User: Which surface does this nanobody cover on its target, a GIY-YIG nuclease family protein from Bacillaceae?

Target: MYVEIDGLHCSVIDIDTIDTKKHFGFIYVTINKLNGKLYLGKKAFRLKNGKVNAWRSYLGSGKEIKRQIQQYGKENFTRYILALGRTSDELTQLEIEYIRKFGAHESGKWLNVRVGSALIRGKP

Starting nanobody: EVQLVESGGGQVETGGSLRLSCQASGSTYSGLARAWFRQRPGKEREFVATIFSSDSVKTYGSSVKGRFTISRDNAKSTVYLQMNSLKPEDTAVYYCYAPQPGGGSWGQGTQVTVSS

Modelled complex:
Amino acid sequence: MYVEIDGLHCSVIDIDTIDTKKHFGFIYVTINKLNGKLYLGKKAFRLKNGKVNAWRSYLGSGKEIKRQIQQYGKENFTRYILALGRTSDELTQLEIEYIRKFGAHESGKWLNVRVGSALIRGKP
Amino acid sequence: EVQLVESGGGQVETGGSLRLSCQASGSTYSGLARAWFRQRPGKEREFVATIFSSDSVKTYGSSVKGRFTISRDNAKSTVYLQMNSLKPEDTAVYYCYAPQPGGGSWGQGTQVTVSS
Repeated sequence: MYVEIDGLHCSVIDIDTIDTKKHFGFIYVTINKLNGKLYLGKKAFRLKNGKVNAWRSYLGSGKEIKRQIQQYGKENFTRYILALGRTSDELTQLEIEYIRKFGAHESGKWLNVRVGSALIRGKP
Repeated sequence: EVQLVESGGGQVETGGSLRLSCQASGSTYSGLARAWFRQRPGKEREFVATIFSSDSVKTYGSSVKGRFTISRDNAKSTVYLQMNSLKPEDTAVYYCYAPQPGGGSWGQGTQVTVSS
């Protein structure tokens, strides 16, 4: 499966192929199917205590994405996993790359700007 | 309630092309996502392509990448599936889908048959 955003192609990682023992976390895009709003995020596979979290159903935790999930219902959202990171630092660098690649700091179609992503605030 | 009507199905030889159309009527959300699914003989319904609020965001199943293109004409409330380089394994009933609050709407389907 592939996702295309503004003519940019990304392969989608099959959720059933992911080995959470070999990777720290993932980069994803969540899409509201009703209004087309987009949210780019990262998620670790494990909690601080080492237990695997509910990453399979995770759609995002920013204020605006949560509000839209509550308003529109989670069944109207689709999430695509775009990349895996082996370490926390690698995952953060991947998130920065994807934000820049898609222009996900721009208002309008991206919810990231409205929730004040720390990566957008902290980058030149 | 939105109603979806597919058209453009038919029989075509391997390597040929078809363009499917999905016209929406009734209360439609012109900015809403639209998708194509297909059901091959003896198989479950499978994803083909999605176009979101504009031409700028699309997704494709891996079996159709590079061969199929989804597009939309909001003025006509119509979504298209351009199918090129068709193969016998593309033989299926093709369904249009529109997500809506509380669930989605399906079209009736249009048959595509690709002969070898």

Advisor: It covers the target's N-terminal strand, neighbouring hydrophobic side chains and the loop carrying Lys33 and Leu34. Binder residues 56, 58 and 60 pair backbone to backbone with target Asp6, Glu4 and Tyr2. Numbering is sequential along each chain. All structures and outcomes here are computed and would need experimental confirmation.

User: Binder Val57 rests against target Ile5 and Leu38. Rate V57H: helps, hurts, or neutral?

Advisor: It hurts predicted binding, so the starting sequence remains the working design. No reliable pose emerges; histidine is probably too polar or bulky for this hydrophobic spot.

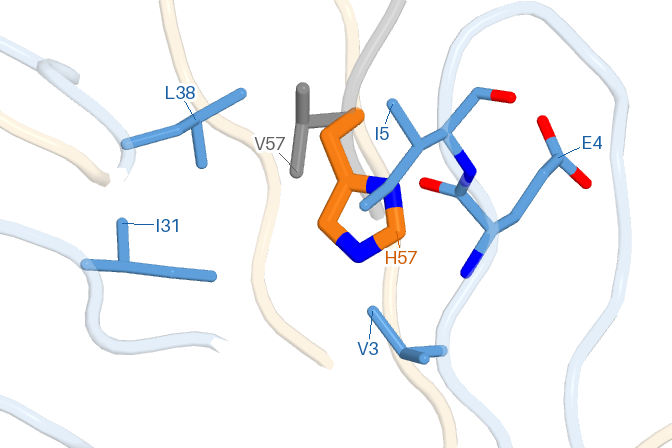
V57H laid onto the earlier pose near target Ile5 and Leu38, with the old side chain gray, the new orange and target residues blue. Only one of the repeated predictions is pictured each time, with dashes for its possible hydrogen bonds; the text goes by what most predictions agree on, which may be fewer bonds.

User: Binder Ser56 pairs with target Asp6, and Pro101 touches target Leu34. Does S56Y/P101R make a better binder?

Advisor: Yes, by prediction, and both edits are kept. Tyr56 retains the pairing, reaches target Leu38 and Lys109, and hydrogen-bonds to the target's Gly36 backbone, as does binder Ser53. Arg101 forms a salt bridge with target Glu75. Either edit could explain the gain.

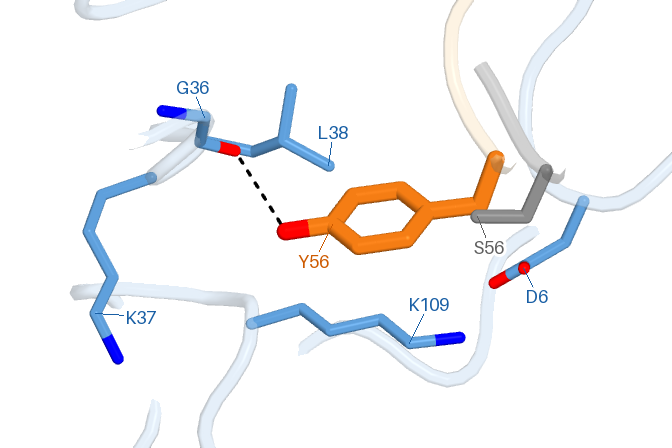
S56Y beside target Asp6, Gly36, Leu38 and Lys109.

User: Binder Phe52 lies against target Ile31 and Lys33, while Lys58 has backbone pairing and a salt bridge with target Glu4. Does binding survive F52Q/K58Y intact?

Advisor: No, it is predicted to weaken greatly. The mutant cannot be placed confidently. Losing the hydrophobic ring, the charge pair or both may be responsible.

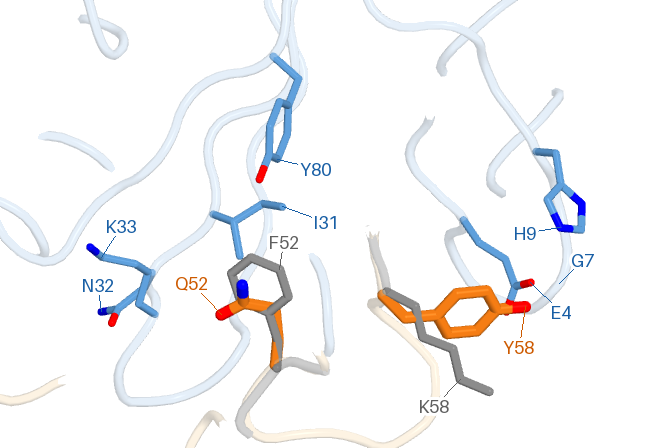
F52Q/K58Y laid onto the earlier pose near target Glu4, Ile31 and Lys33.

User: Binder Pro99 has no lasting contact in the working design. Does P99F help, hurt or do nothing?

Advisor: It helps predicted binding and is carried forward. Phe99 meets target Lys33, plausibly covering its hydrocarbon stem. Binder Phe52 also reaches target Thr78, and Ser53 hydrogen-bonds to the target's Leu34 backbone.

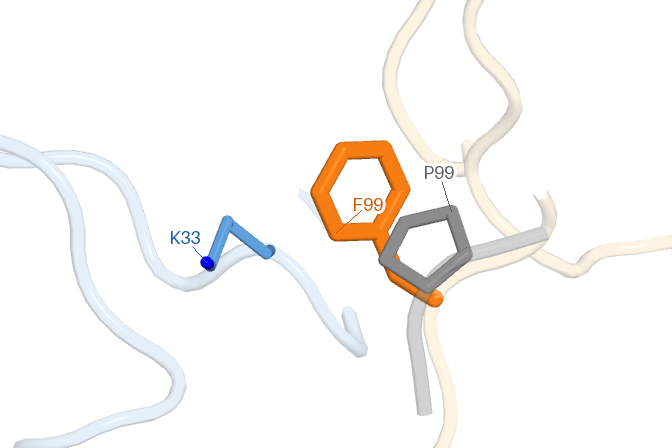
P99F beside target Lys33.

User: Binder Val57 now touches target Leu38. Does V57W improve the binder?

Advisor: No, it is predicted to be far worse, with no dependable pose. Tryptophan is hydrophobic too, so its size is the likely problem.

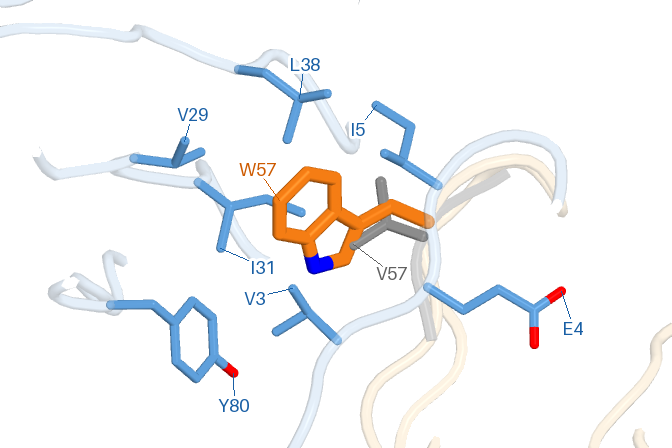
V57W among target Ile5, Ile31 and Leu38.

User: Binder Thr59 contacts target Val3 and Tyr80, and Arg101 now lies against target Leu34 and Tyr72. Does binding survive T59L/R101Y?

Advisor: No, computed binding falls sharply. Leu59 adds target Met1 to its contacts, Tyr101 keeps only target Leu34, and binder Ser53 loses its bond to that residue's backbone. Losing threonine's strand-favoring shape or arginine's charge might matter, but the effects cannot be separated.

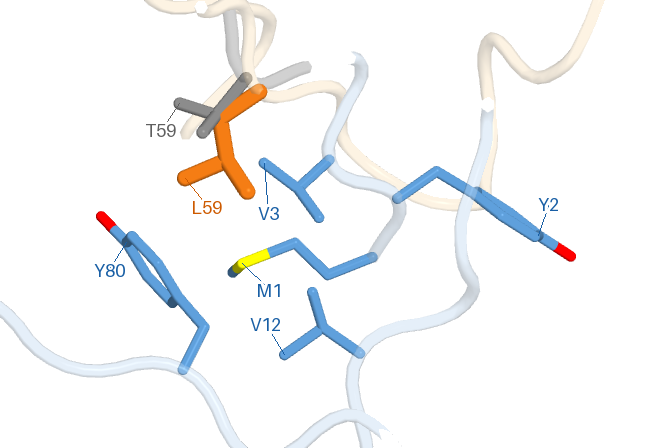
T59L near target Met1, Val3 and Tyr80.

User: With binder Val57 still against target Leu38, how does V57N rate?

Advisor: It hurts badly in the prediction, leaving no trustworthy pose. Asparagine is near valine in size but polar. Together with histidine and tryptophan, it suggests that this position needs something both compact and nonpolar.

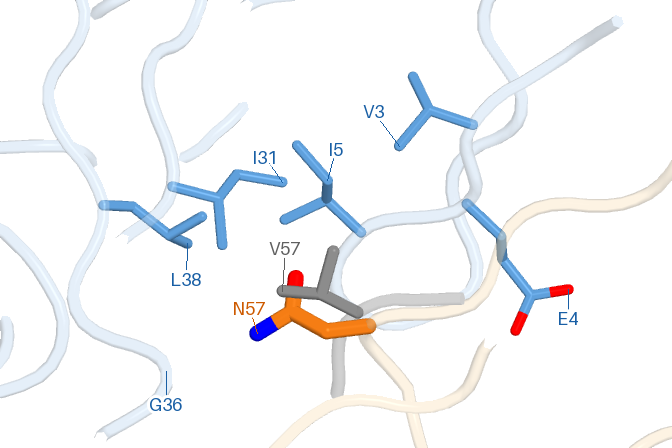
V57N laid onto the earlier pose near target Ile5, Ile31 and Leu38.

User: Binder Phe52 sits against target Ile31, Lys33 and Thr78. Does F52L make a better binder?

Advisor: No, a much worse one is predicted, and its placement is uncertain. Hydrophobicity alone seems insufficient; the broad, flat ring may be needed to span those residues.

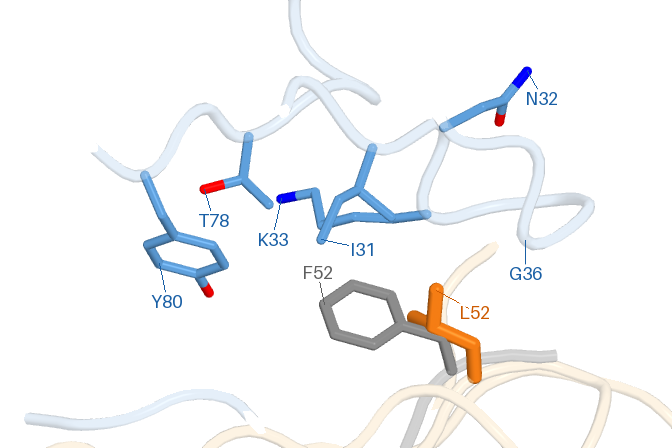
F52L beside target Ile31, Lys33 and Thr78.

User: Binder Gly31 has no stable contact, while Ser53 bonds to the target's Leu34 backbone and touches its Asn35. Does binding survive G31R/S53N intact?

Advisor: Yes, and predicted binding improves greatly, so both edits join the working design. Asn53 hydrogen-bonds to the target's Asn35 backbone. Binder Tyr56 trades its bond to target Gly36 for one to Trp110 and gains packing against target Ile5 and Asp6. Arg31 finds no regular partner, making Asn53 the likelier contributor, though this pair cannot establish that.

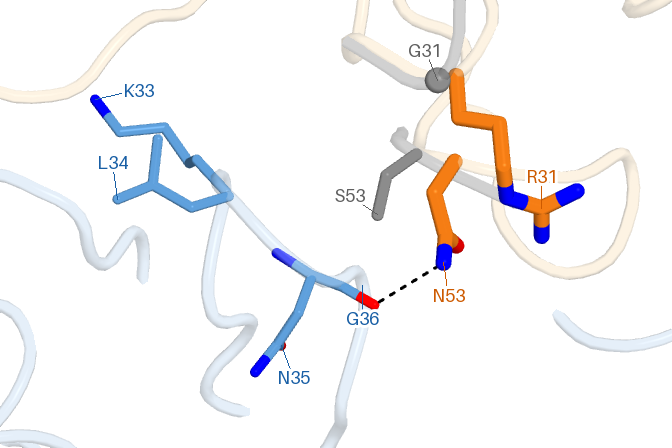
G31R/S53N with target Leu34, Asn35 and Gly36.

User: Binder Asn53 both touches and hydrogen-bonds to target Asn35. Is N53L helpful, harmful or neutral?

Advisor: Very harmful to modelled binding. Leu53 keeps the contact without the hydrogen bond, and binder Tyr56 switches from target Trp110 back to Gly36. Serine and asparagine can both bond to this loop's backbone, which is probably what the similarly sized leucine fails to replace in asparagine.

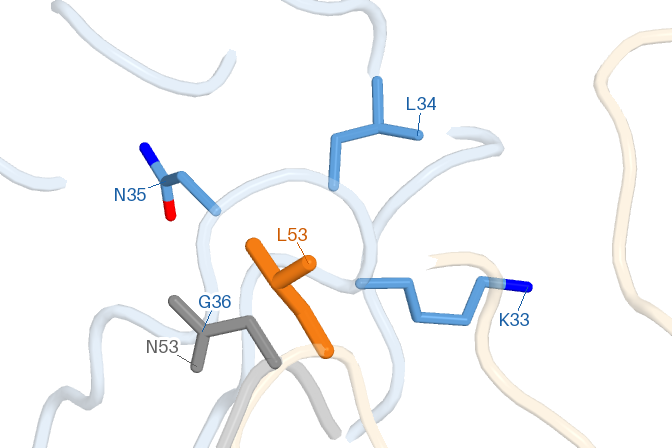
N53L beside target Asn35 and Gly36.

User: Neither Leu32 nor Gly102 of the binder now holds a contact. Does L32G/G102R improve things?

Advisor: Yes, predicted binding improves, and both are retained. Gly32 grazes target Lys33 and Leu34, while Arg102 has no consistent partner. Binder Ala33 regains the backbone pairing and packing it initially had with target Lys33, and Asn53 reaches target Gly36, although binder Lys58 loses its salt bridge. Glycine may let CDR1 settle closer, but its effect is not isolated.

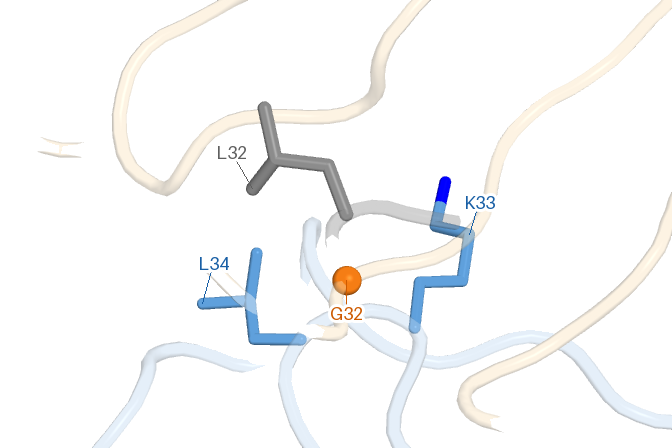
L32G beside target Lys33 and Leu34.

User: Binder Gly32 skims that loop, and Phe52 still meets target Ile31, Lys33 and Thr78. Does binding hold through G32L/F52G?

Advisor: No, it is expected to weaken severely. Neither new residue keeps a contact, and binder Ala33 again loses target Lys33. Removing the ring probably leaves a gap, while restoring leucine may undo the CDR1 fit.

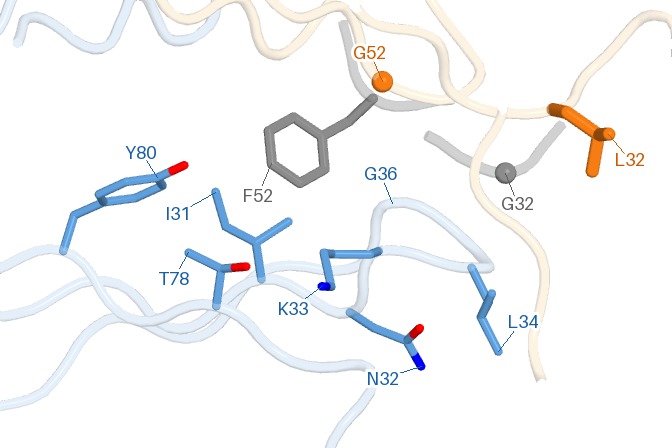
G32L/F52G near target Ile31, Lys33, Leu34 and Thr78.

User: Binder Ala33 pairs with target Lys33, which binder Phe52 also touches. How does A33R/F52M rate?

Advisor: It hurts predicted binding greatly, and no convincing pose appears. Arginine may crowd the pairing, or methionine may be a poor substitute for the ring.

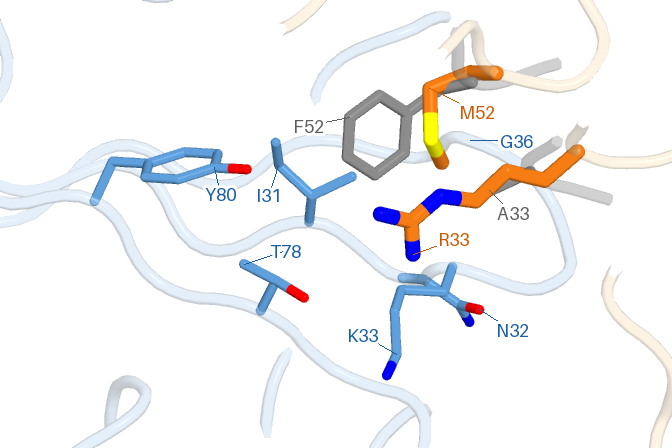
A33R/F52M laid out with target Ile31, Lys33 and Thr78.

User: Binder Phe99 leans on target Lys33, and Gln100 brushes target Leu34 and Asn76. Does F99V/Q100F make a better binder?

Advisor: No, predicted binding is about the same, and the working design stays. Val99 lightly touches target Lys33 and Leu34, and Phe100 remains as peripheral as glutamine. These positions may be tolerant, or the edits may offset each other.

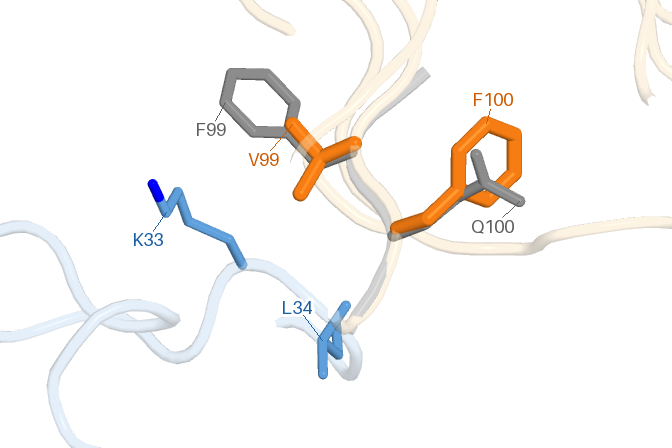
F99V/Q100F beside target Lys33 and Leu34.

User: Binder Tyr56 contacts target Ile5, Asp6, Leu38, Lys109 and Trp110. Does binding survive Y56L intact?

Advisor: No, it drops steeply in the prediction. Leu56 keeps the backbone pairing and touches target Asp6 and Lys109, but loses the rest, including the Trp110 hydrogen bond. Tyrosine's reach and hydroxyl probably both contribute.

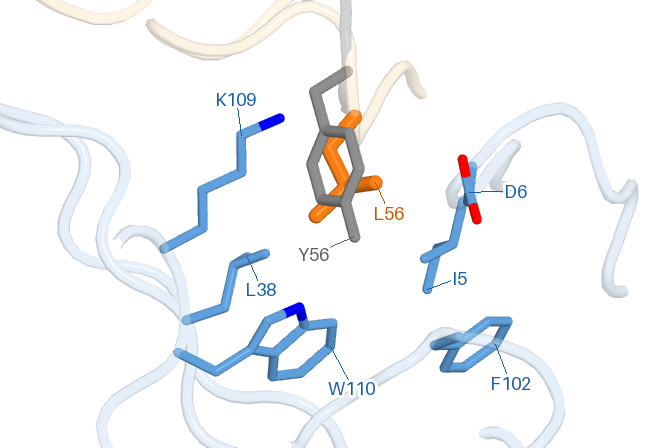
Y56L among target Ile5, Asp6, Leu38, Lys109 and Trp110.

User: Binder Gly32 grazes target Lys33 and Leu34, and Asp55 just reaches target Glu4. Does G32S/D55E help, hurt or change nothing?

Advisor: It hurts computed binding and is not kept. Ser32 gains packing and a backbone hydrogen bond with target Leu34, Glu55 has no persistent contact, and binder Asn53 loses target Gly36. These contacts do not clearly explain the decline.

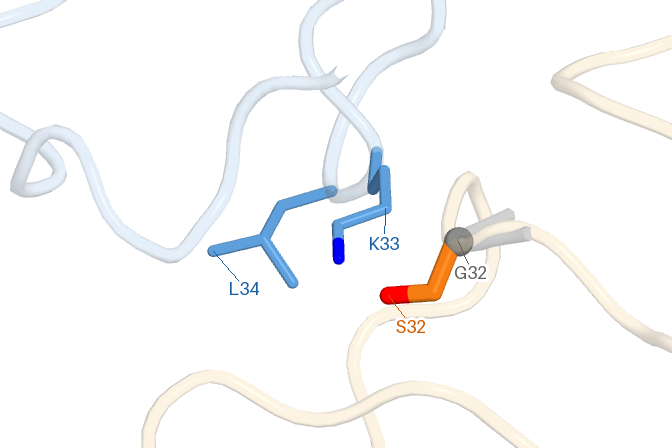
G32S beside target Lys33 and Leu34.

User: Which design comes out best overall?

Advisor: The one carrying G31R/L32G/S53N/S56Y/P99F/P101R/G102R. It has a confidently modelled interface and is predicted to bind far better than the start.

Final nanobody: EVQLVESGGGQVETGGSLRLSCQASGSTYSRGARAWFRQRPGKEREFVATIFNSDYVKTYGSSVKGRFTISRDNAKSTVYLQMNSLKPEDTAVYYCYAFQRRGGSWGQGTQVTVSS

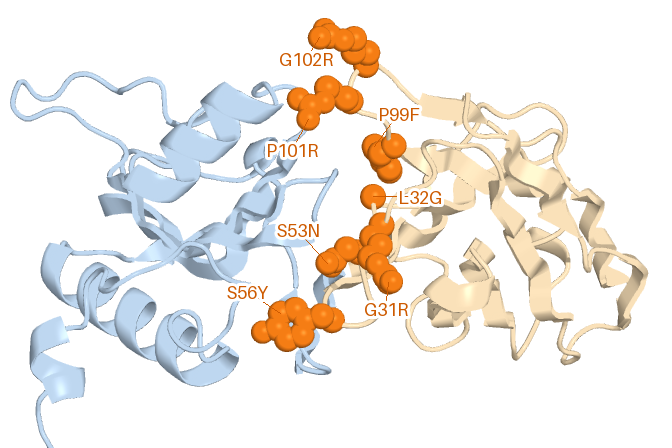
The whole final complex, target pale blue and binder pale orange, with side chains that differ from the start as orange spheres.

User: What does this target want from a binder?

Advisor: The predictions favor an interface centred on CDR2 and the adjoining framework, with binder residues 56, 58 and 60 paired along the target's N-terminal strand. On the binder, they favor aromatic Phe52 over target Ile31 and Lys33, polar Asn53 bonding to the target's loop backbone, Tyr56 reaching target Trp110, and compact, nonpolar Val57 against target Leu38.

Binder Phe99 improves on proline, though it may be replaceable. Support for small residues at binder positions 32 and 33, for Lys58 and Thr59, and for the added arginines comes only from paired edits. The predictions argue most clearly against removing the rings at binder positions 52 and 56, losing the hydrogen bond at 53, or adding bulk or polarity at 57.